The target is the divalent-cation tolerance protein CutA from Actinomycetota.

Target sequence: MTDPICEVIITGPDPDWLASFTHALVNDRLAACGHNIAPIRSIYRWAGVVHDACEARVALHTRSSCVAAIVERANREHPYEVPCVIATPIVEANPAYEAWILEETAG

Starting nanobody binder, numbered sequentially along the chain: EVQLVESGGGLVQPGGSLRLSCAASGFYFFYYDMYWVRQAPGKGLEWVSEISEFGDTKKYADSVEGRFTISRDNAKNTLYLQMNSLRPEDTAVYYCAKGLNPRAKKKEPFDSRGQGTLVTVSS

Computed backbone of the complex, before any changes:
């Protein structure tokens, strides 16, 4: 068993910002890919108020050891005070796909 | 780039009406709350009205409530301000502005990409 792989979910204020952020992560080999989806309807509480908004969402595929760096990048560059960056383990994958993720995130 | 082009201003008598439009391009219009702000001669910017991205929440400054109506057409990327019962104190350059997400670290000042549209209310 080599490095575990995961799916990382990030939301952002609009599709252009999130696509640019995804480009940066892939270019820097912090993720192998990012599937961008927009619009999403986001309902959340913030500062005592329930908001109902449009946002963008990306699912990244990467190695688990990259998650800390992705969080650090988001905390620095994301326009939100508390960026959504969450990781979920990939339990099983097509072996060729897993190998590709590991190759594209090997530093 | 973000572009906001206001139109519909002009000279009108007290009690008259005008409808302002703001054509938006260079960003995803329906992802953002939108604002009207104005600047009277020799004064700072004054918030006039705002509308949520889905159009379901509208807010107005006390000085214009009941007289002005904000609206948006997301299919046309256009923001509107219907101004009724105009008064001389409504004389100002009117700007539309793009809002920010409530969770944003930094609140941007209101910016307009155009020159605004002048509304003059005088007898």
């Amino acid at each position: 068993m080599t490095d575990p792989i995961c799916e990382v979910i990030i939301t952002g204020p609009d599709p252009d910002w999130l696509a640019s952020f995804t480009h940066a992560l892939v270019n820097d080999r912090l993720a192998a890919c990012g599937h961008n989806i927009a619009p999403i309807r986001s309902i959340y509480r913030w500062a005592g108020v329930v908001h109902d908004a449009c946002e963008a969402r990306v699912a990244l595929h990467t190695r688990s050891s990259c998650v800390a760096a992705i969080v650090e990048r988001a905390n620095r560059e994301h326009p939100y005070e508390v960026p959504c960056v969450i990781a979920t383990p990939i339990v099983e994958a097509n072996p060729a796909y897993e190998a590709w993720i590991l190759e594209e995130t090997a530093g | 780039e973000v572009q906001l082009v206001e139109s519909g201003g002009g000279l009108v008598q007290p009690g008259g009406s005008l409808r302002l439009s703001c054509a938006a391009s260079g960003f995803y219009f329906f992802y953002y709350d939108m604002y009207w702000v104005r600047q009277a001669p020799g004064k700072g910017l004054e918030w006039v009205s705002e509308i949520s991205e889905f159009g379901d929440t509208k807010k107005y400054a006390d000085s214009v409530e009941g007289r002005f109506t904000i609206s948006r057409d997301n299919a046309k990327n256009t923001l509107y301000l219907q101004m009724n019962s105009l008064r001389p104190e409504d004389t100002a350059v009117y700007y539309c502005a793009k809002g920010l997400n409530p969770r944003a670290k930094k609140k941007e000042p209101f910016d307009s990409r155009g020159q605004g549209t002048l509304v003059t209310v005088s007898s």

All structures and binding changes described here are computed predictions, not experimental observations.

## Step 1: Y31H/R103Y

Problem: The binder's Tyr31 rests against target Asp14, Pro15, Pro39, Cys54 and Glu55. Its Arg103 lies against target Tyr44, Trp46 and Tyr80, hydrogen-bonds to Tyr44, pairs backbones with Glu81 and forms a salt bridge with Glu55. State whether Y31H/R103Y is favourable or unfavourable for binding.

Solution: Strongly unfavourable, as predicted. No reliable bound arrangement emerges. Shrinking one ring and removing a positive charge could both matter, but their effects cannot be separated. The starting sequence remains the working design.

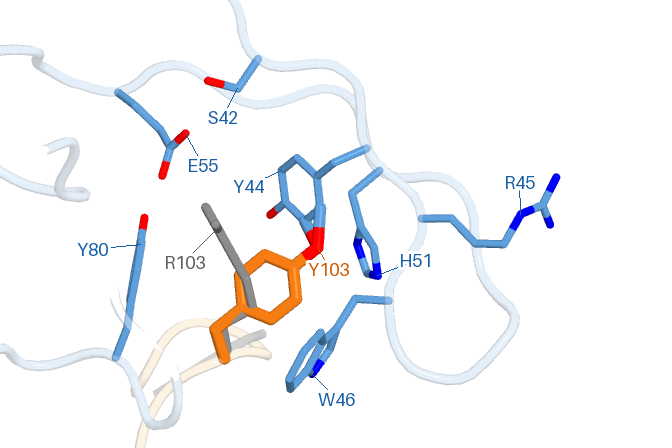
R103Y near target Tyr44, Trp46, Glu55 and Tyr80, with the old side chain gray, the new one orange and target residues blue. Each close-up shows one of several predicted models, with close polar atoms joined by dashes; the discussion ignores those that don't recur across predictions.

## Step 2: Y28L/Y31R

Problem: Binder Tyr28 touches target Pro15 and Asp16, while binder Tyr31 contacts the patch around target Pro15 and Pro39. With Y28L/Y31R, does the binder become less sticky?

Solution: Yes, it is predicted to be far less sticky. The variant cannot be placed with confidence, so lost aromatic packing in the CDR1 loop is only a possible explanation.

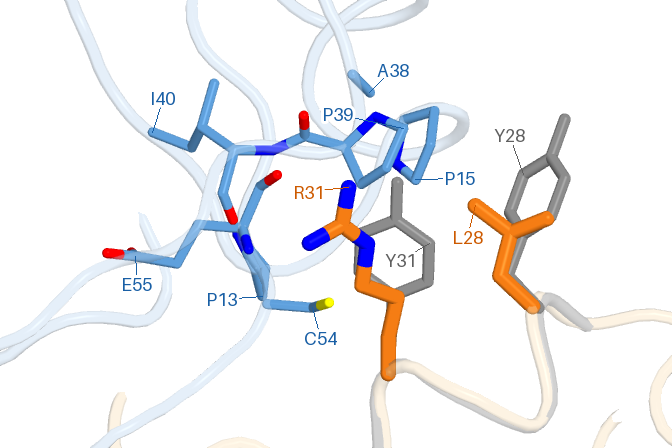
Y28L/Y31R overlaid on the working design's pose, near target Pro15, Pro39, Cys54 and Glu55.

## Step 3: A104G

Problem: Ala104, in the binder's CDR3 loop, only grazes target Pro79, Tyr80 and Glu81. Characterise the effect of A104G on binding.

Solution: Unfavourable: predicted binding suffers, and the binder's placement becomes uncertain. Such faint contacts do not explain the loss, though glycine may loosen the loop that holds binder Arg103.

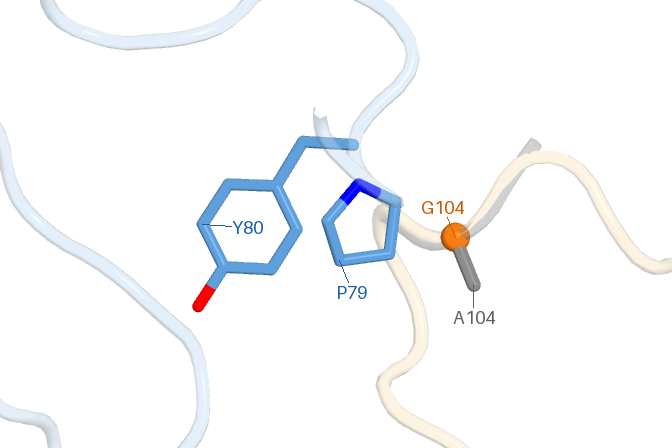
A104G beside target Pro79 and Tyr80.

## Step 4: N101S/A104S

Problem: Binder Asn101 leans on and hydrogen-bonds to target Tyr80, and binder Ala104 skims the same target loop. Statement: N101S/A104S would impair recognition of the target. True?

Solution: Not true; recognition is predicted to improve. Binder Ser101 still touches target Tyr80 without the hydrogen bond, and binder Ser104 remains peripheral. The contacts offer no clear reason, and neither mutation can be credited alone. Both enter the working design.

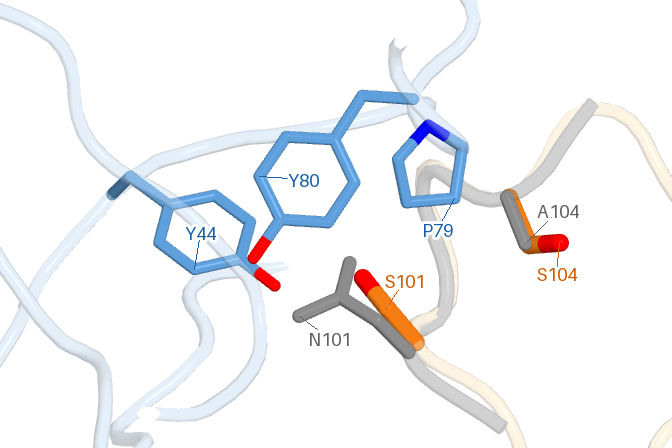
N101S/A104S near target Tyr44, Pro79 and Tyr80.

## Step 5: F54V

Problem: Phe54, in the binder's CDR2 loop, covers Asp52, Ala53 and Cys54 on a target strand. Is the F54V variant a weaker or stronger partner?

Solution: Much weaker, the prediction suggests, with no trustworthy binding geometry. Valine is also hydrophobic, but is probably too short to cover the strand as a broad ring does.

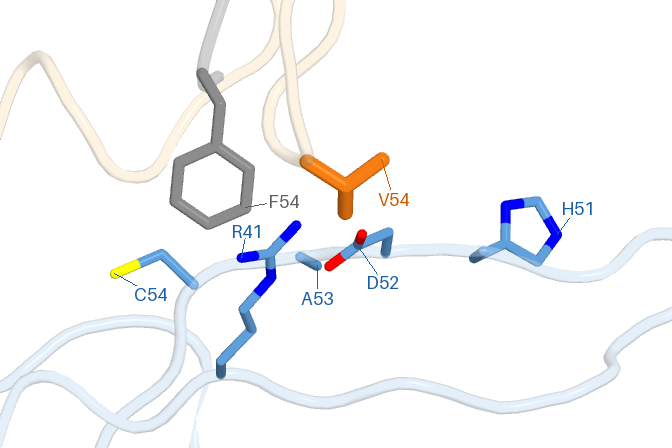
F54V overlaid on the working design's pose, near target Arg41, Asp52, Ala53 and Cys54.

## Step 6: Y28N

Problem: Binder Tyr28 sits against Pro15 and Asp16 in a target helix, and now also hydrogen-bonds to Asp16. Classify Y28N as affinity-enhancing, affinity-reducing or neutral.

Solution: Affinity-enhancing, by prediction. Binder Asn28 keeps the contact with target Pro15 and hydrogen-bonds to both Asp14 and Asp16, so a compact amide seems to suit this acidic spot. Elsewhere, binder Lys107 gains a salt bridge with target Glu81, while binder Phe54 leaves target Asp52. Y28N is carried forward.

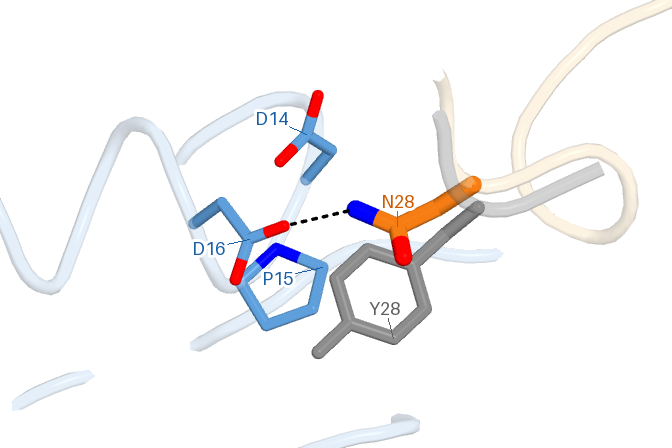
Y28N beside target Asp14, Pro15 and Asp16.

## Step 7: S104T

Problem: Binder Ser104 lightly brushes target Pro79, Tyr80 and Glu81. State whether S104T is favourable or unfavourable for binding.

Solution: Neither; the predicted effect is about neutral. Threonine makes the same marginal contacts, so its extra methyl group apparently finds little to grip or collide with. The working design keeps serine.

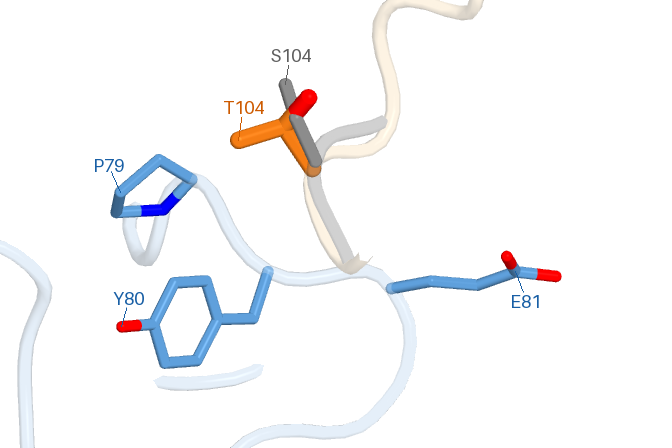
S104T beside target Pro79, Tyr80 and Glu81.

## Step 8: F30L/K107G

Problem: Binder Phe30 rests on target Pro39 and Cys54, and binder Lys107 forms a salt bridge with target Glu81. Does F30L/K107G make the binder less sticky?

Solution: Yes, less sticky in the model. Leucine reaches target Cys54 but not Pro39, and glycine makes no lasting contact. The reduced packing, the missing charge pair or both may be responsible, and neither mutation is kept.

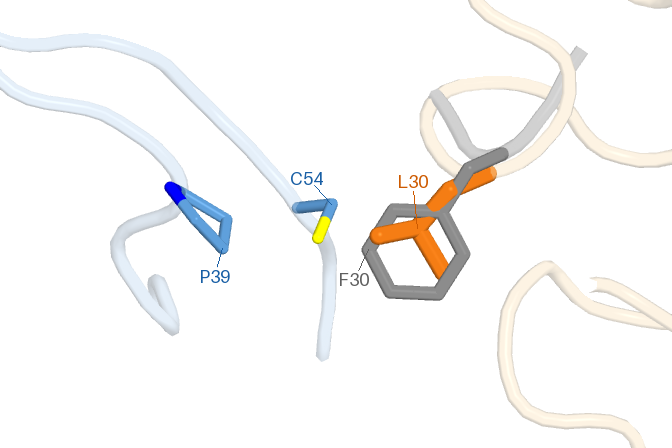
F30L beside target Pro39 and Cys54.

## Step 9: D56T

Problem: Asp56, in the binder's CDR2, lies close to target Asp52, which is also negatively charged. Characterise the effect of D56T on binding.

Solution: Favourable: computed binding improves. Binder Thr56 hydrogen-bonds to target Asp52, although binder Tyr31 loses touch with target Asp14. The neutral hydroxyl probably turns a repulsion into an attraction. D56T joins the working design.

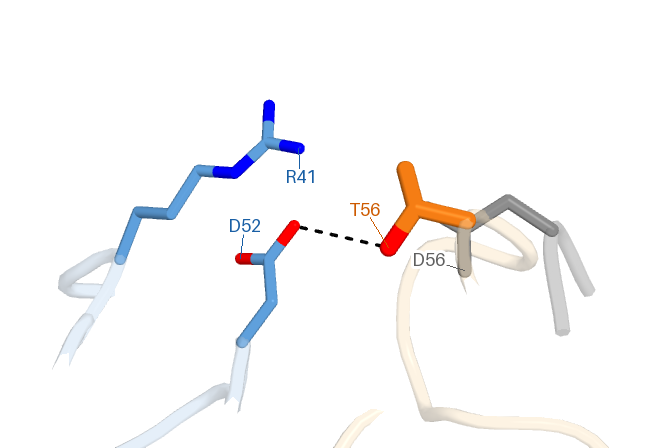
D56T near target Arg41 and Asp52.

## Step 10: Y31I

Problem: Binder Tyr31 now nestles against target Pro15, Ala38, Pro39, Cys54 and Glu55. Statement: Y31I would impair recognition of the target. True?

Solution: True, predicted recognition is severely impaired, and no dependable complex emerges. This single mutation shows that the position matters in itself. A branched aliphatic side chain likely cannot reproduce tyrosine's flat surface and reach.

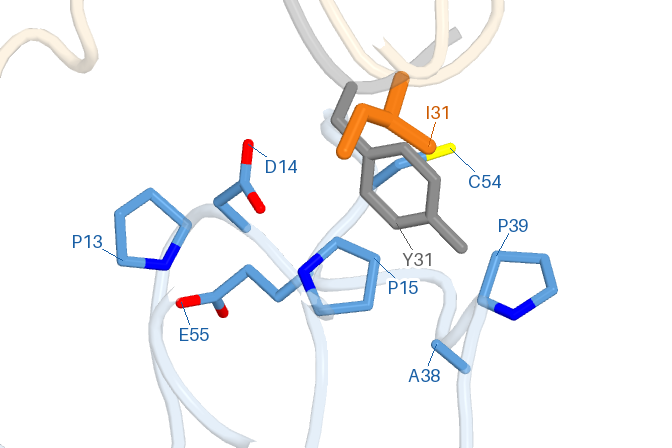
Y31I among target Pro15, Ala38, Pro39, Cys54 and Glu55.

## Step 11: P102L

Problem: Pro102, in the binder's CDR3, touches target His51 and hydrogen-bonds through its backbone to target Trp46. Is the P102L variant a weaker or stronger partner?

Solution: Far weaker, it appears from the prediction. Leucine still meets target His51, but the bond to Trp46 disappears. A bulkier residue without proline's ring constraint may shift the backbone out of position.

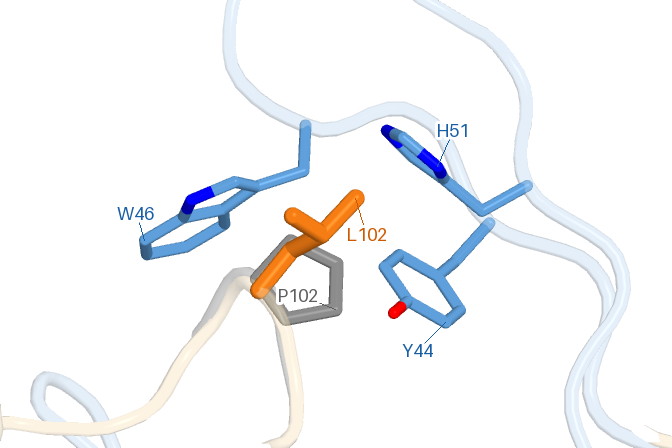
P102L near target Tyr44, Trp46 and His51.

## Step 12: P102G

Problem: The working design retains Pro102, with its backbone bond to target Trp46 and its contact with target His51. Classify P102G as affinity-enhancing, affinity-reducing or neutral.

Solution: Affinity-reducing in the model, though less so than leucine. Glycine preserves the bond to target Trp46 but gives up the His51 contact. Each replacement thus keeps a different interaction, suggesting that compact, rigid proline is useful because it supplies both.

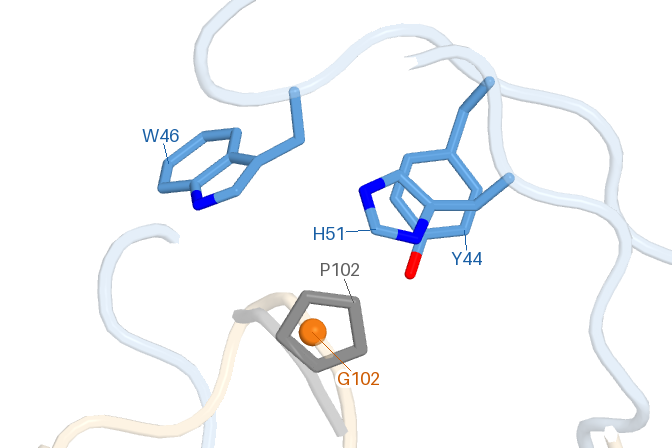
P102G near target Tyr44, Trp46 and His51.

## Step 13: P102N/R103M

Problem: Binder Pro102 engages target Trp46 and His51. Binder Arg103 lies against target Tyr44, Trp46 and Tyr80, bridges to Glu55 and pairs backbones with Glu81. State whether P102N/R103M is favourable or unfavourable for binding.

Solution: Very unfavourable, as computed. Asparagine keeps proline's contacts and adds a hydrogen bond to target His51. Methionine keeps the aromatic packing and backbone bond, but has no charge to pair with target Glu55. The missing salt bridge is a plausible cause, although losing proline's rigidity may also contribute.

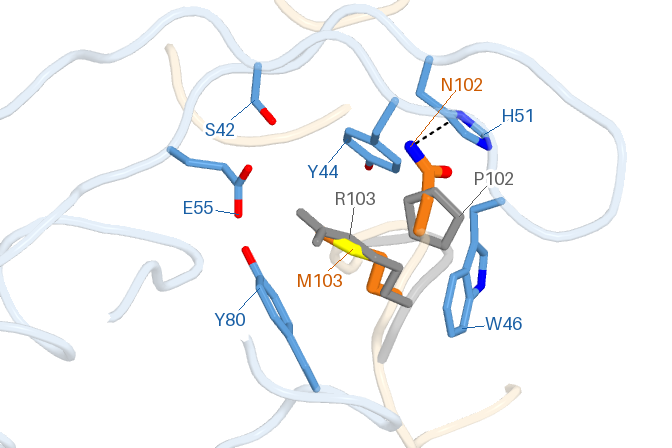
P102N/R103M among target Tyr44, Trp46, His51, Glu55 and Tyr80.

## Step 14: Y31T

Problem: Binder Tyr31 spans target Pro15, Ala38, Pro39, Cys54 and Glu55. With Y31T, does the binder become less sticky?

Solution: Yes, it is expected to be much less sticky. Threonine hydrogen-bonds to the backbone of target Pro13, but of the earlier contacts only Pro15 remains. The new bond apparently cannot make up for the ring's broad coverage.

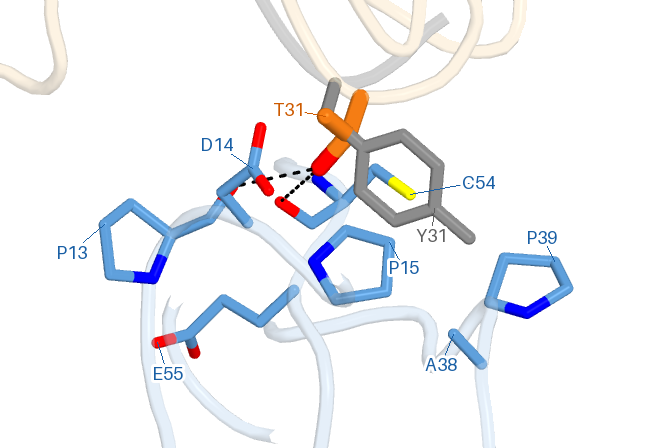
Y31T near target Pro13, Pro15, Pro39, Cys54 and Glu55.

## Step 15: N28G/R103H

Problem: Binder Asn28 bonds to target Asp14 and Asp16 and touches Pro15. Binder Arg103 engages the target's aromatic cluster, Glu55 and the Glu81 backbone. Characterise the effect of N28G/R103H on binding.

Solution: Unfavourable: modelled binding suffers greatly. Glycine holds no stable contact, and histidine keeps the packing and backbone bond without the salt bridge. Binder Thr56 also loses its bond to target Asp52, while binder Tyr31 regains target Asp14. As in step 13, packing without the charge seems insufficient, but the other losses prevent a firm attribution.

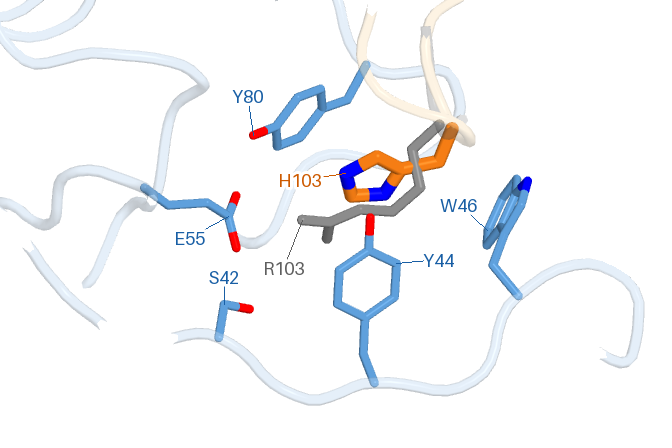
R103H among target Tyr44, Trp46, Glu55 and Tyr80.

## Step 16: Y31F/F54G

Problem: Binder Tyr31 occupies the patch around target Pro15 and Pro39, and binder Phe54 now lies on target Arg41, Ala53 and Cys54. Statement: Y31F/F54G would impair recognition. True?

Solution: True, recognition is predicted to fall sharply. Binder Phe31 keeps tyrosine's contacts and adds target Asp14, whereas binder Gly54 has no persistent partner. Binder Glu53 gains a hydrogen bond to the target's Cys54 backbone, but binder Asn28 and Thr56 lose theirs to target Asp14 and Asp52, respectively. Removing the CDR2 ring is the likelier cause, given F54V, although Y31F is never tested alone.

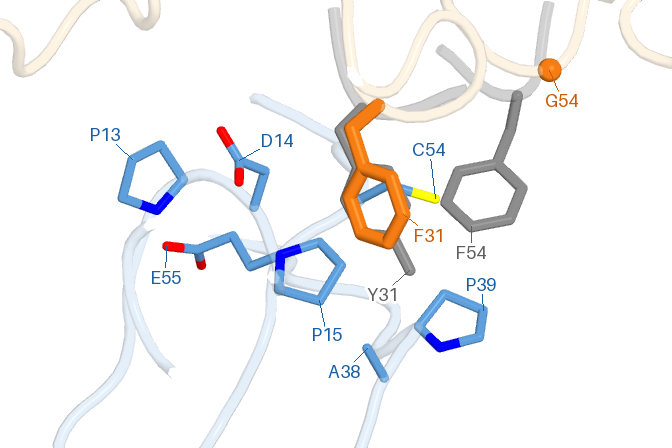
Y31F/F54G, with target Asp14, Pro15, Pro39, Cys54 and Glu55 drawn.

## Step 17: Y31W/S101D

Problem: Binder Tyr31 contacts target Pro15, Ala38, Pro39, Cys54 and Glu55, while binder Ser101 now only skims target Tyr44 and Tyr80. Is the Y31W/S101D variant a weaker or stronger partner?

Solution: Much weaker, according to the prediction, and its placement is too uncertain to read contacts from. Tryptophan may be too bulky, or aspartate's charge may be unwelcome near the target's aromatic and acidic residues. The working design is unchanged.

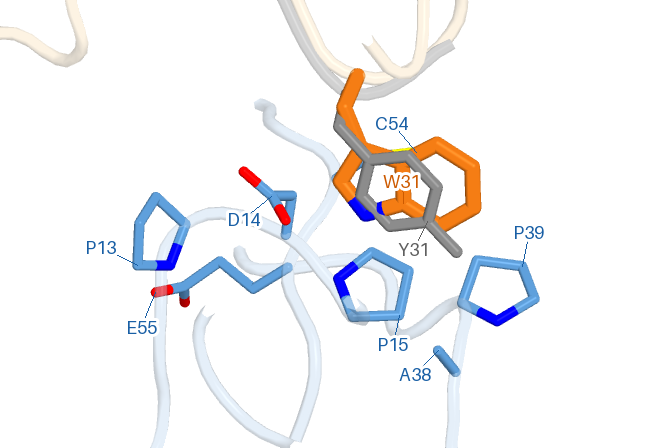
Y31W among target Pro15, Ala38, Pro39, Cys54 and Glu55.

## The final design and what CutA wants

The best design overall carries Y28N/D56T/N101S/A104S. It is predicted to bind far better than the start, with moderate confidence in the modelled interface.

Final sequence: EVQLVESGGGLVQPGGSLRLSCAASGFNFFYYDMYWVRQAPGKGLEWVSEISEFGTTKKYADSVEGRFTISRDNAKNTLYLQMNSLRPEDTAVYYCAKGLSPRSKKKEPFDSRGQGTLVTVSS

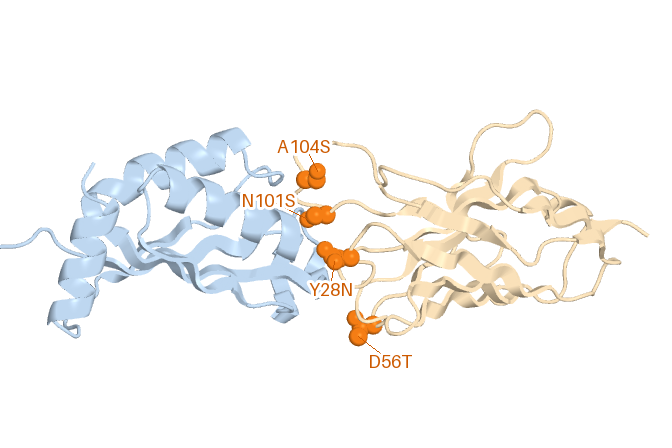
The whole final complex, with the target pale blue, the binder pale orange and side chains that differ from the start as orange spheres.

The predictions favour aromatic rings at two binder positions: Tyr31 on the patch around target Pro15 and Pro39, and Phe54 against target Arg41, Ala53 and Cys54. In CDR3 they favour Pro102, which meets target Trp46 and His51, and Arg103, which combines packing on aromatic residues with a salt bridge to target Glu55. Support for binder Arg103, Phe30 and Lys107 comes only from paired mutations. Binder Tyr32, Glu53 and Lys105 also make contacts but are never varied.

Near the target's aspartates, the predictions favour small, neutral hydrogen-bonding residues, namely binder Asn28 and Thr56. Serines at binder positions 101 and 104 are favoured as a pair, and threonine does about as well at 104. The changes to avoid, on these predictions, are replacing the rings at 31 and 54 with smaller side chains, removing Pro102 or the charge at 103, putting glycine at 104, and placing a negative charge opposite target Asp52.